Heavy-chain and light-chain mutants of an antibody Fv against a MoaD/ThiS family protein

The target is a MoaD/ThiS family protein from Bacteroidota, and the sequence shown may be only one domain of it. The binder is an antibody Fv, a heavy-chain and a light-chain variable domain. Both are numbered sequentially along each chain as shown, not by an antibody scheme.

Target sequence: MKIHVLTFGVINEIISDNNFEVESACTVLQLRNYLNTHHTALMELPYLIAVNNAIAPEQLILDAEDEIALLPPFSGG

Starting template: VH: EVQLVQSGAEVKEPGSSVKVSCKASGGSLSRYAYSWVRQAPGQGLEWMGVIIPIAGITNYAQKFQGRVTITADESTTTVYMELSSLRSDDTALYYCARLNFNYSSSESEDERKRPWGQGTLVTVSS VL: AIRMTQSPSSLSASVGDRVTITCRASQSVHSVLNWYQQKPGKAPKVLIYGASKLESGVPSRFSGSGSGTDFTLTISRLQPEDFATYYCQQNVGLSASFGGGTKVEIK

Folding the sequences together gives this model.
Amino acid sequence: MKIHVLTFGVINEIISDNNFEVESACTVLQLRNYLNTHHTALMELPYLIAVNNAIAPEQLILDAEDEIALLPPFSGG
Amino acid sequence: EVQLVQSGAEVKEPGSSVKVSCKASGGSLSRYAYSWVRQAPGQGLEWMGVIIPIAGITNYAQKFQGRVTITADESTTTVYMELSSLRSDDTALYYCARLNFNYSSSESEDERKRPWGQGTLVTVSS
Amino acid sequence: AIRMTQSPSSLSASVGDRVTITCRASQSVHSVLNWYQQKPGKAPKVLIYGASKLESGVPSRFSGSGSGTDFTLTISRLQPEDFATYYCQQNVGLSASFGGGTKVEIK
Repeated sequence: MKIHVLTFGVINEIISDNNFEVESACTVLQLRNYLNTHHTALMELPYLIAVNNAIAPEQLILDAEDEIALLPPFSGG
Repeated sequence: EVQLVQSGAEVKEPGSSVKVSCKASGGSLSRYAYSWVRQAPGQGLEWMGVIIPIAGITNYAQKFQGRVTITADESTTTVYMELSSLRSDDTALYYCARLNFNYSSSESEDERKRPWGQGTLVTVSS
Repeated sequence: AIRMTQSPSSLSASVGDRVTITCRASQSVHSVLNWYQQKPGKAPKVLIYGASKLESGVPSRFSGSGSGTDFTLTISRLQPEDFATYYCQQNVGLSASFGGGTKVEIK
């Protein structure tokens, strides 16, 4: 299954290829583990995964058509 | 230079609602998050909630869940906070603030700034 | 919710003193921690973001350190204009919470 992730802020400097091949029935947790393993700088960031404009629970199963975004921590107010 | 300009002071009756505006001059809302923070007289800072306008995502502090609504209007570059069922202990100075994602070497100096609004005094009469 | 415990609640110091303020999180916030200065009648001003990064225009006598749960703001040589209240804040999980504040008074 091919997925595309949108990246923001500092994550744009960590991830240069935003397209990934993952197993079918991949969960949000499994995606996080995959990303952290392939881009170890992400392990130091408590980033969030949003799916279709909502923060996703870890057990959510991804679809190839999902809009996936990686949101780094905010700073300020 | 980016500025957050808030609506003027309000005096409200208990049980009513207040809606405070926060206009972001000089730019789009789309690359940022915006938060609301209040400060009761003589007290510390209290975080109320956040909006990510481009993602349509909000999150509220548990204390305010069910009473606070944060919205954004991209066409007017304005963020709003509405607090309902007002009580006397909601008397406070209400601030909006712009949040950045973490630093990036490709961002301009203005894009890294973390401005606060001037504050809006909301007084709830007893 | 992540609870932030800030200490001391107030302190008195002389101009030129080294001042240290601490902030402890109830669980790890990694390095996602800010420090603010607030003077009476003014909005808070960011001093430090990312635990240790100095905001543009902030004097180098301010520094931040720590990661995980324990954080420190240091003013290396206190100046008269540093008389203010200081807050820490975490920004983890699309959320935030502030420490209770530290009022720094000139002795």

The site on the target is largely nonpolar. Phe8, Leu48, Ile55, Leu71, Pro72, Pro73 and Phe74 offer greasy surface, Asn53 and Glu13 add polar points toward the edges, and the chain ends in a slim tail, Ser75-Gly76-Gly77. In the starting template, heavy-chain Phe101 and light-chain Leu94 lie against the greasy part, while heavy-chain Ser35 and light-chain Gln89 hydrogen-bond to the tail's backbone. Every structure here, and every verdict on binding, is computed from a model of the complex; none is measured. Each mutant is compared with the template, the best design so far.

1. The first mutant carries one heavy-chain mutation, Ile57→Lys, in CDR-H2. The predicted effect is negative, and the template stays. Ile57 packs against target Asn53, with the nonpolar Ala50 and Ile55 nearby. Lys57 settles into no reliable contact. A likely reason is that a charged side chain gains little in a mostly nonpolar neighbourhood.

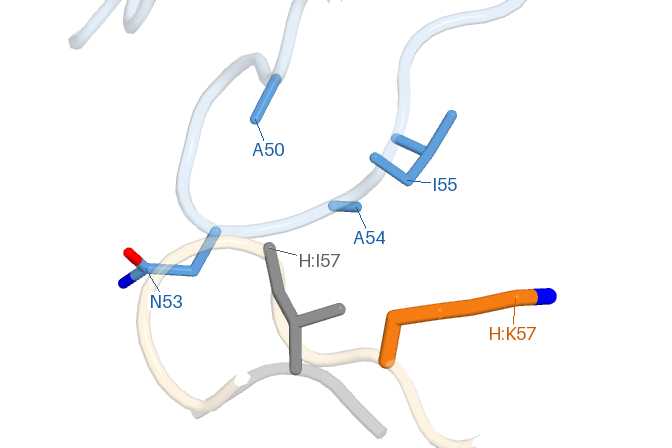
Heavy-chain Ile57→Lys, with the old side chain in gray, the new one in orange and target residues Ala50, Asn53, Ala54 and Ile55 in blue. Dashes in these pictures mark polar contacts in a single prediction; the text counts only contacts that most of the models share.

2. Heavy-chain Phe101→Tyr, in CDR-H3, has a neutral predicted effect, so the mutation is not kept. Phe101 lies against target Phe8, Leu71, Pro72 and Phe74. Tyr101 holds on to Phe8, Pro72 and Phe74, and exchanges Leu71 for Gly9. The aromatic ring is retained, which probably explains why so little changes.

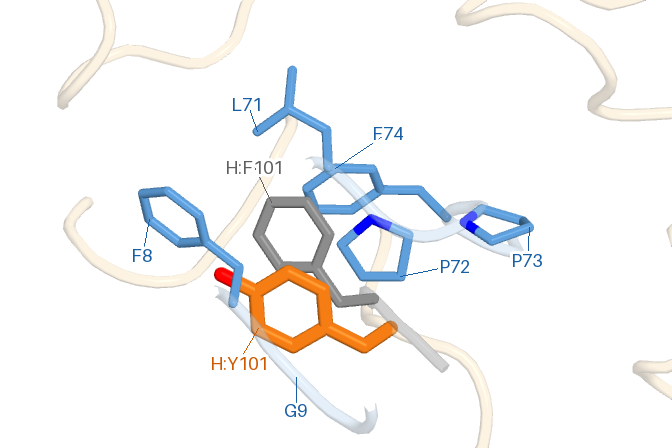
Heavy-chain Phe101→Tyr beside target residues Phe8, Gly9, Leu71, Pro72, Pro73 and Phe74.

3. This mutant pairs heavy-chain Ile57→Trp (CDR-H2) with light-chain Leu94→Phe (CDR-L3). Its predicted effect is negative, and the template stands. Trp57 leaves Asn53 for Leu48 and Ile55. Phe94 keeps Leu48 and Phe74, loses Ile55, and adds Tyr47, Leu71, Pro72 and Pro73. Elsewhere, heavy-chain Trp47 loses its hydrogen bond to the backbone of Gly77, and Ser105 loses the one its own backbone makes to Glu13. The larger side chains may touch more surface at the expense of these polar contacts, but the pair cannot be separated.

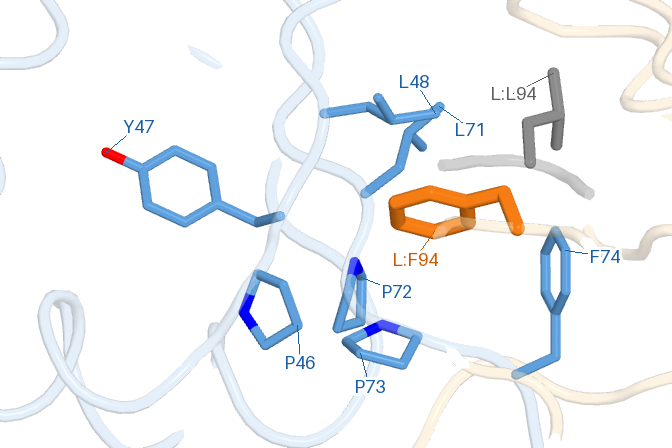
Light-chain Leu94→Phe beside target residues Pro46, Tyr47, Leu48, Leu71, Pro72, Pro73 and Phe74.

4. Two heavy-chain mutations come together, Ser35→Asp in CDR-H1 and Ser105→Ala in CDR-H3. The prediction is again negative, and neither is carried forward. Ser35 hydrogen-bonds to the backbone of target Gly77; Asp35 makes no dependable contact. Ser105 hydrogen-bonds to Glu13 through both its backbone and its side chain, and Ala105 does neither. Alanine has no polar side chain to offer Glu13, a plausible part of the loss, though the share of each mutation is unknown.

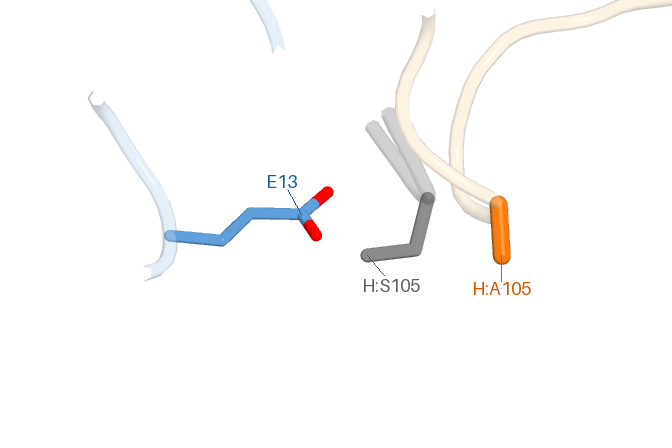
Heavy-chain Ser105→Ala beside target residue Glu13.

5. Heavy-chain Asn102→Tyr (CDR-H3) is combined with light-chain Asn34→Leu (CDR-L1). The predicted effect is neutral, and the template is unchanged. Asn102 packs on target Val10 and pairs backbone to backbone with Pro73. Tyr102 keeps that pairing, adds another with Val10, and packs on Pro73 instead. Leu34 turns a marginal contact with Ser75 and Gly76 into a firm one. Meanwhile heavy-chain Trp116 comes away from Gly77 and light-chain Tyr36 from Gly76, so gains and losses may cancel.

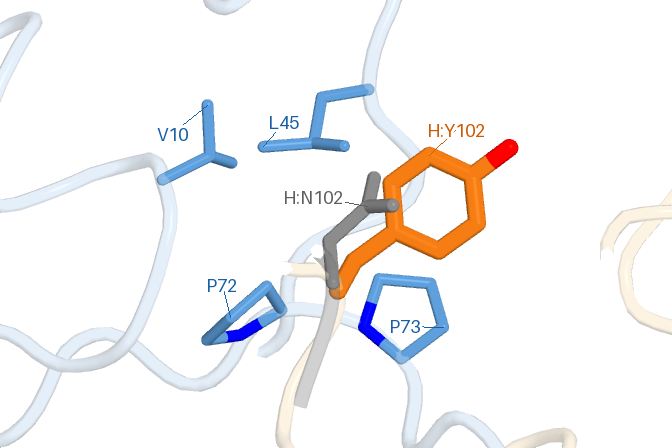
Heavy-chain Asn102→Tyr beside target residues Val10, Leu45, Pro72 and Pro73.

6. Here heavy-chain Gly56→Asn (CDR-H2) joins light-chain Gly93→Asp (CDR-L3). The predicted effect is positive, and the mutant becomes the new template with both mutations. Gly56 has no lasting contact with the target, and Asn56 only grazes Asn53. Position 93 remains at the fringe of Leu48 before and after. Heavy-chain Ile52 gains Phe8 while Phe101 gives up Leu71. These small shifts do not explain the improvement, and neither mutation can claim it alone.

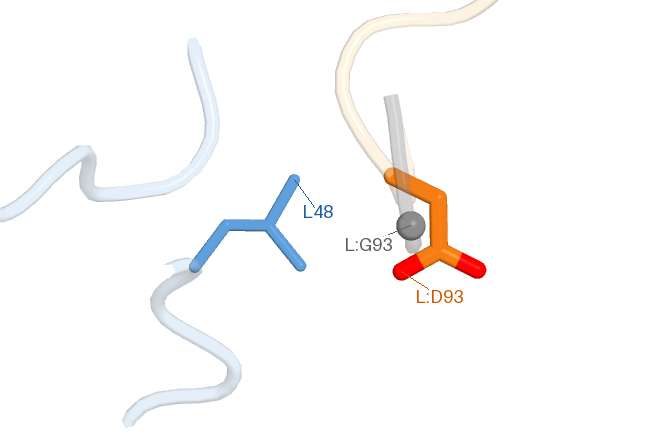
Light-chain Gly93→Asp beside target residue Leu48.

7. The next mutant has heavy-chain Ile57→Leu (CDR-H2) and light-chain Val32→Lys (CDR-L1). The predicted effect is strongly negative, and the template stays. Ile57 packs on target Asn53 and Val32 on Pro73; neither replacement finds a reliable place. Setting a charged lysine where valine met a nonpolar proline is probably unfavourable, but the pair does not show how much of the damage comes from Leu57.

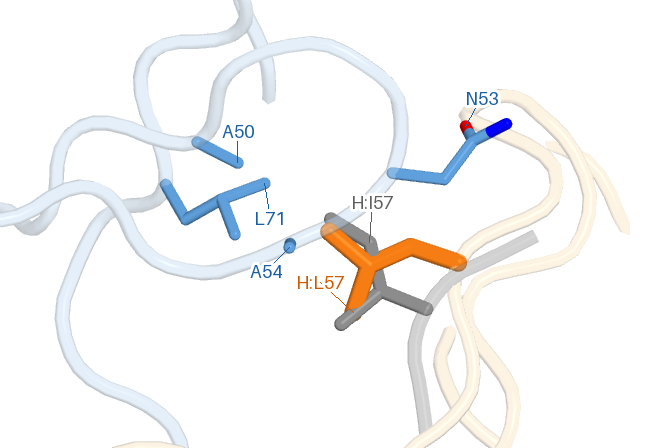
Heavy-chain Ile57→Leu beside target residues Ala50, Asn53, Ala54 and Leu71.

8. Heavy-chain Ile57→Gln is tested alone, and its predicted effect is negative; the template stays. The packing of Ile57 on target Asn53 gives way to a faint contact between Gln57 and Ile55. Nearby, heavy-chain Ala55 loses the hydrogen bond from its backbone to Asn53, and Val50 loses Phe74. New packing by heavy-chain Ile52 on Phe74, heavy-chain Tyr103 on Leu45 and light-chain Leu94 on Leu48 does not make up for it. Glutamine's polarity likely suits this spot less well than isoleucine's greasy surface.

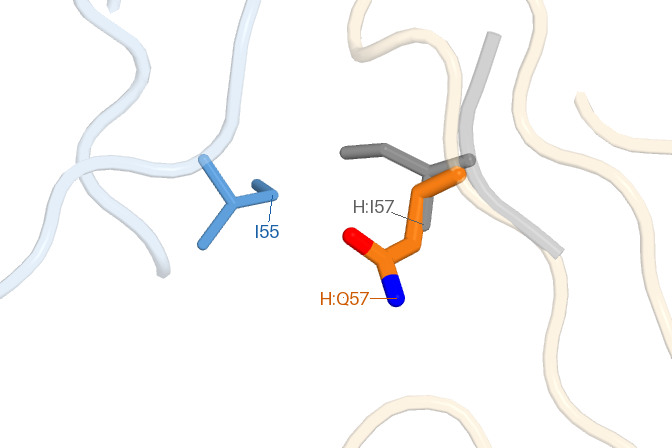
Heavy-chain Ile57→Gln beside target residue Ile55, with the old binder laid onto the new pose.

9. Light-chain Asn34→Lys, in CDR-L1, is another single mutation. Its predicted effect is negative, so Asn34 remains in the template. Locally the contacts look richer: Asn34 only brushes target Ser75 and Gly76, whereas Lys34 hydrogen-bonds to the backbone of Gly76 and packs on Gly76 and Gly77. Yet heavy-chain Ser35 and Trp47 both lose their hydrogen bonds to the backbone of Gly77, and Leu99 loses Ser75, while Phe101 regains Leu71. The longer, charged side chain may be disturbing its neighbours around the tail.

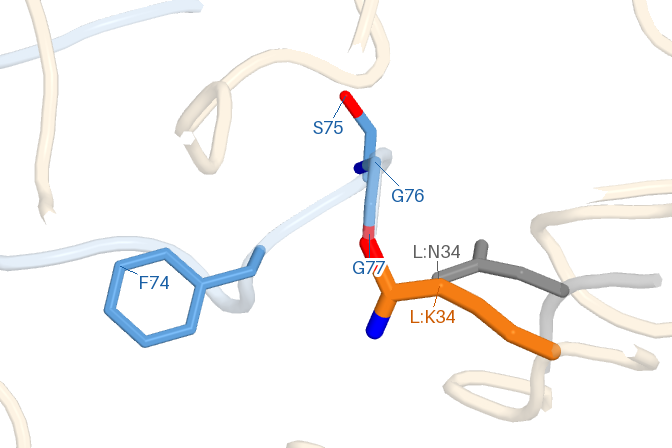
Light-chain Asn34→Lys beside target residues Phe74, Ser75, Gly76 and Gly77.

10. Heavy-chain Asn102→Gln (CDR-H3) and light-chain Asn91→Thr (CDR-L3) are made together. The predicted effect is positive, and both enter the new template. Asn102, which packs on target Gly9 in this template, becomes Gln102, paired backbone to backbone with Val10 and Pro73. Asn91 packs on Phe74 and hydrogen-bonds to the backbone of Gly76; Thr91 keeps the packing and bonds to the backbone of Phe74 instead. Heavy-chain Ile52 gains Phe74, Phe101 gains Leu71 and Tyr103 gains Gly9, against losses of Trp47 to Gly77, Val50 to Phe74 and Leu99 to Ser75. Fuller nonpolar contact may help, but the credit cannot be divided.

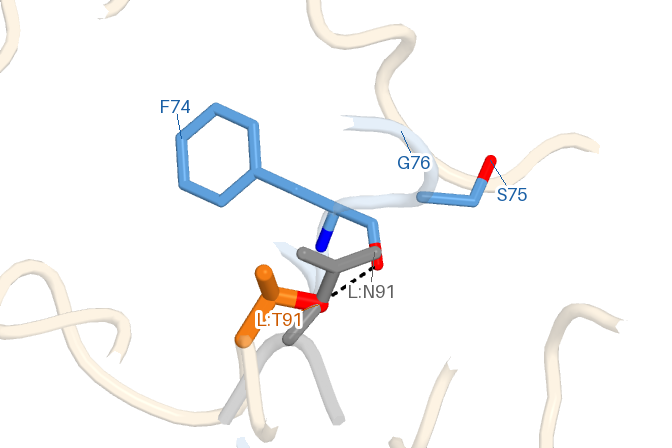
Light-chain Asn91→Thr beside target residues Phe74, Ser75 and Gly76.

11. Heavy-chain Ala33→Phe (CDR-H1) and Asn100→Asp (CDR-H3) give a neutral predicted effect together, and the template is kept. Both positions hold their contacts: residue 33 packs on target Phe74 either way, and residue 100 pairs backbone to backbone with Ser75 either way. Around them, Leu99 gains Ser75, Gln102 gains Pro73 and Tyr103 gains Leu45, while Ile52 loses Phe8 and Leu71, and Phe101 loses Leu71. The exchange looks roughly even.

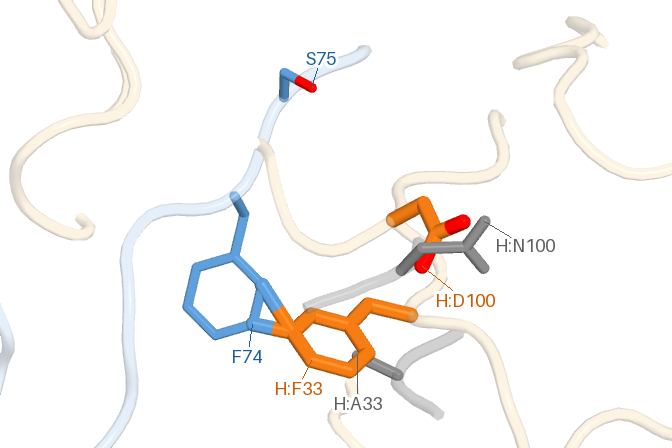
Heavy-chain Asn100→Asp and Ala33→Phe beside target residues Phe74 and Ser75.

12. Light-chain Ser95→Pro, in CDR-L3, stands alone. The predicted effect is positive, and Pro95 joins the template. Neither serine nor proline has a lasting contact with the target here, so any benefit must be indirect. Heavy-chain Thr58 now pairs backbone to backbone with Asn53, light-chain Thr91 does the same with Phe74, and heavy-chain Gln102 packs on Pro73. Proline is stiffer than serine and may steady the loop, though the contacts cannot confirm it.

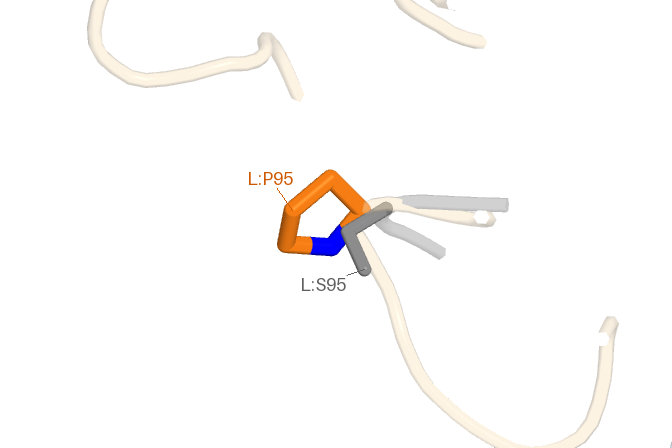
Light-chain Ser95→Pro, with no target residue close enough to be drawn.

13. Heavy-chain Leu99→Tyr (CDR-H3) is paired with light-chain Tyr49→Gln, a framework position. The predicted effect is negative, and the template stays. Leu99 packs on target Phe74, Gly76 and Gly77, but Tyr99 keeps only Phe74. Tyr49 packs on Ser75, whereas Gln49 has just a weak touch on Ser75 and Gly76. Light-chain Tyr36 also loses its hydrogen bond to the backbone of Gly76 and its packing on Gly77. Heavy-chain Arg31 gains Phe8, small compensation for a looser hold on the tail. The two mutations remain unseparated.

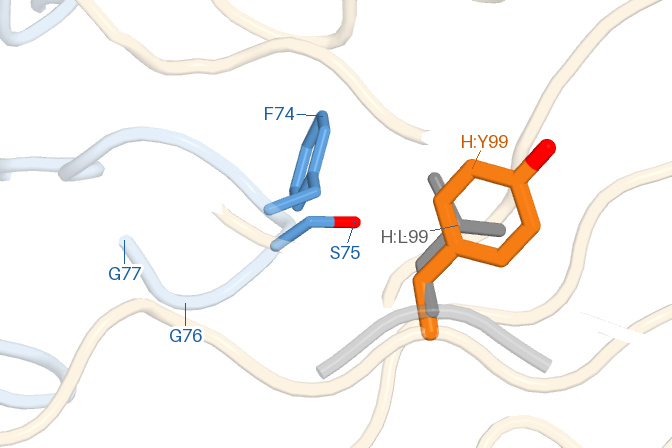
Heavy-chain Leu99→Tyr beside target residues Phe74, Ser75, Gly76 and Gly77.

14. Light-chain His30→Phe, in CDR-L1, is a single mutation with a negative predicted effect; His30 stays. Both side chains pack on target Pro46, so the direct contact does not explain the result. What disappears lies elsewhere: heavy-chain Gln102 no longer packs on Pro73, and light-chain Thr91 loses its backbone pairing with Phe74. Why Phe30 should cause this is not evident.

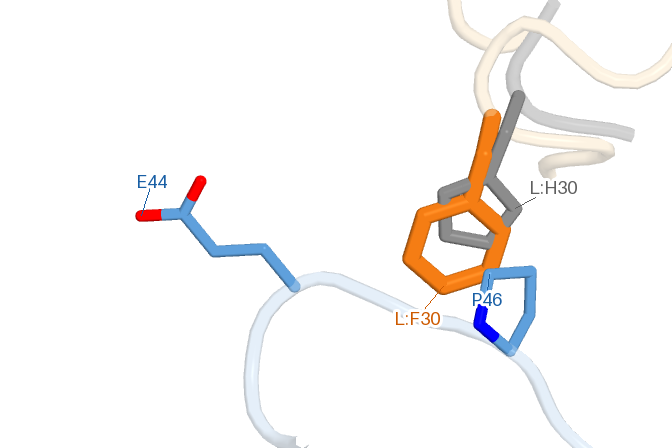
Light-chain His30→Phe beside target residues Glu44 and Pro46.

15. Heavy-chain Ser108→Asp, in CDR-H3, has a neutral predicted effect, and the template keeps serine. Ser108 makes no lasting contact with the target. Asp108 brings a negative charge near the like-charged Glu13, which should be mildly unfavourable, yet the prediction hardly moves. With no direct contact at stake, the position is probably tolerant of this change.

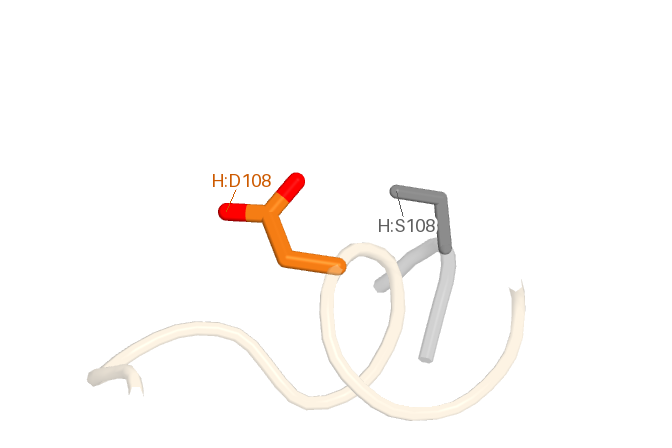
Heavy-chain Ser108→Asp, with no target residue close enough to be drawn.

16. Heavy-chain Phe101→Leu (CDR-H3) comes with light-chain Leu94→Val (CDR-L3). The predicted effect is negative, and neither is kept. Phe101 packs on target Phe8, Leu71, Pro72 and Phe74; Leu101 retains only Pro72 and Phe74. Leu94 packs on Leu48 and Ile55, and Val94 retains only Ile55. Heavy-chain Ile52 loses Phe8, and the backbone pairings of Thr58 with Asn53 and Gln102 with Pro73 vanish, while Ala55 gains Phe8 and Gln102 gains Val10. Two smaller side chains probably cover less of the greasy surface.

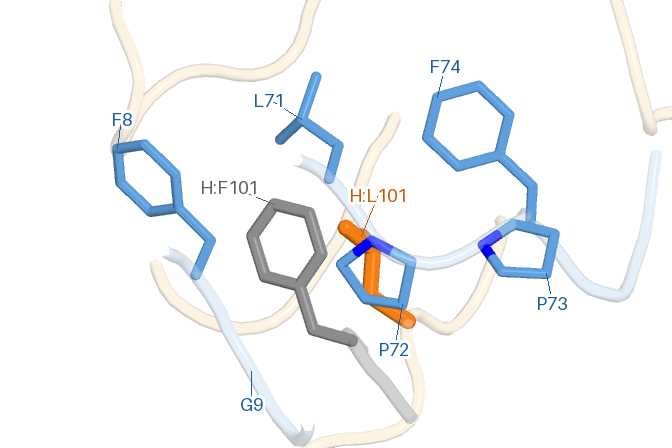
Heavy-chain Phe101→Leu beside target residues Phe8, Gly9, Leu71, Pro72, Pro73 and Phe74.

The best design overall is the mutant of paragraph 12. It carries heavy-chain Gly56→Asn and Asn102→Gln, and light-chain Asn91→Thr, Gly93→Asp and Ser95→Pro. Against the starting design, its predicted effect is strongly positive.

Final design: VH: EVQLVQSGAEVKEPGSSVKVSCKASGGSLSRYAYSWVRQAPGQGLEWMGVIIPIANITNYAQKFQGRVTITADESTTTVYMELSSLRSDDTALYYCARLNFQYSSSESEDERKRPWGQGTLVTVSS VL: AIRMTQSPSSLSASVGDRVTITCRASQSVHSVLNWYQQKPGKAPKVLIYGASKLESGVPSRFSGSGSGTDFTLTISRLQPEDFATYYCQQTVDLPASFGGGTKVEIK

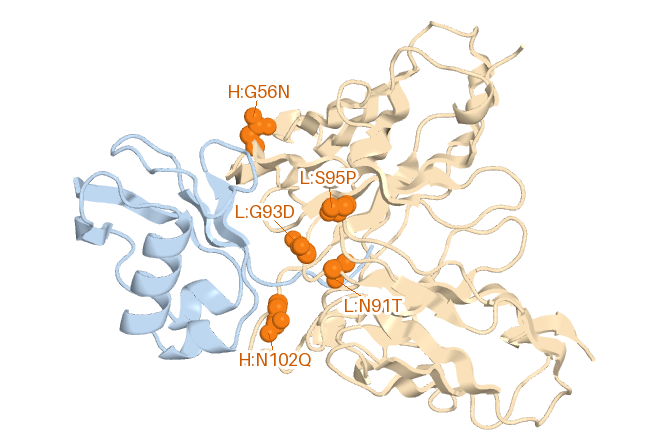
The whole final complex, with the target in pale blue, the binder in pale orange and the side chains that differ from the start as orange spheres.

What this target wants, as far as the predictions go, is a greasy centre framed by modest polar contacts. At heavy-chain 101 they favor an aromatic side chain against Phe8, Pro72 and Phe74: tyrosine matches phenylalanine, while leucine appears only in a losing pair. At heavy-chain 57 they favor isoleucine. Lysine and glutamine each fail alone, and tryptophan and leucine fail in company, so greasiness by itself may not be enough. Light-chain Leu94 looks well sized for Leu48 and Ile55, since both the larger phenylalanine and the smaller valine sit in losing pairs.

The slim tail favors close packing by heavy-chain Leu99 and hydrogen bonds to its backbone from heavy-chain Ser35 and light-chain Tyr36 and Gln89. Lysine at light-chain 34 is best avoided there, although leucine is tolerated in a pair. Near Glu13, heavy-chain Ser105 is worth keeping, with the caution that its loss was tested only alongside Ser35→Asp. Light-chain 30 favors histidine over phenylalanine, and light-chain 32 probably prefers valine to lysine.

Improvement can also come from residues that scarcely meet the target. Light-chain Ser95→Pro is the only gain isolated to one mutation; the other two arrive as pairs and are best reused as pairs. More contact at a mutated position is no guarantee either, as light-chain Lys34 shows: a new side chain is favored only if its neighbours keep their own hold.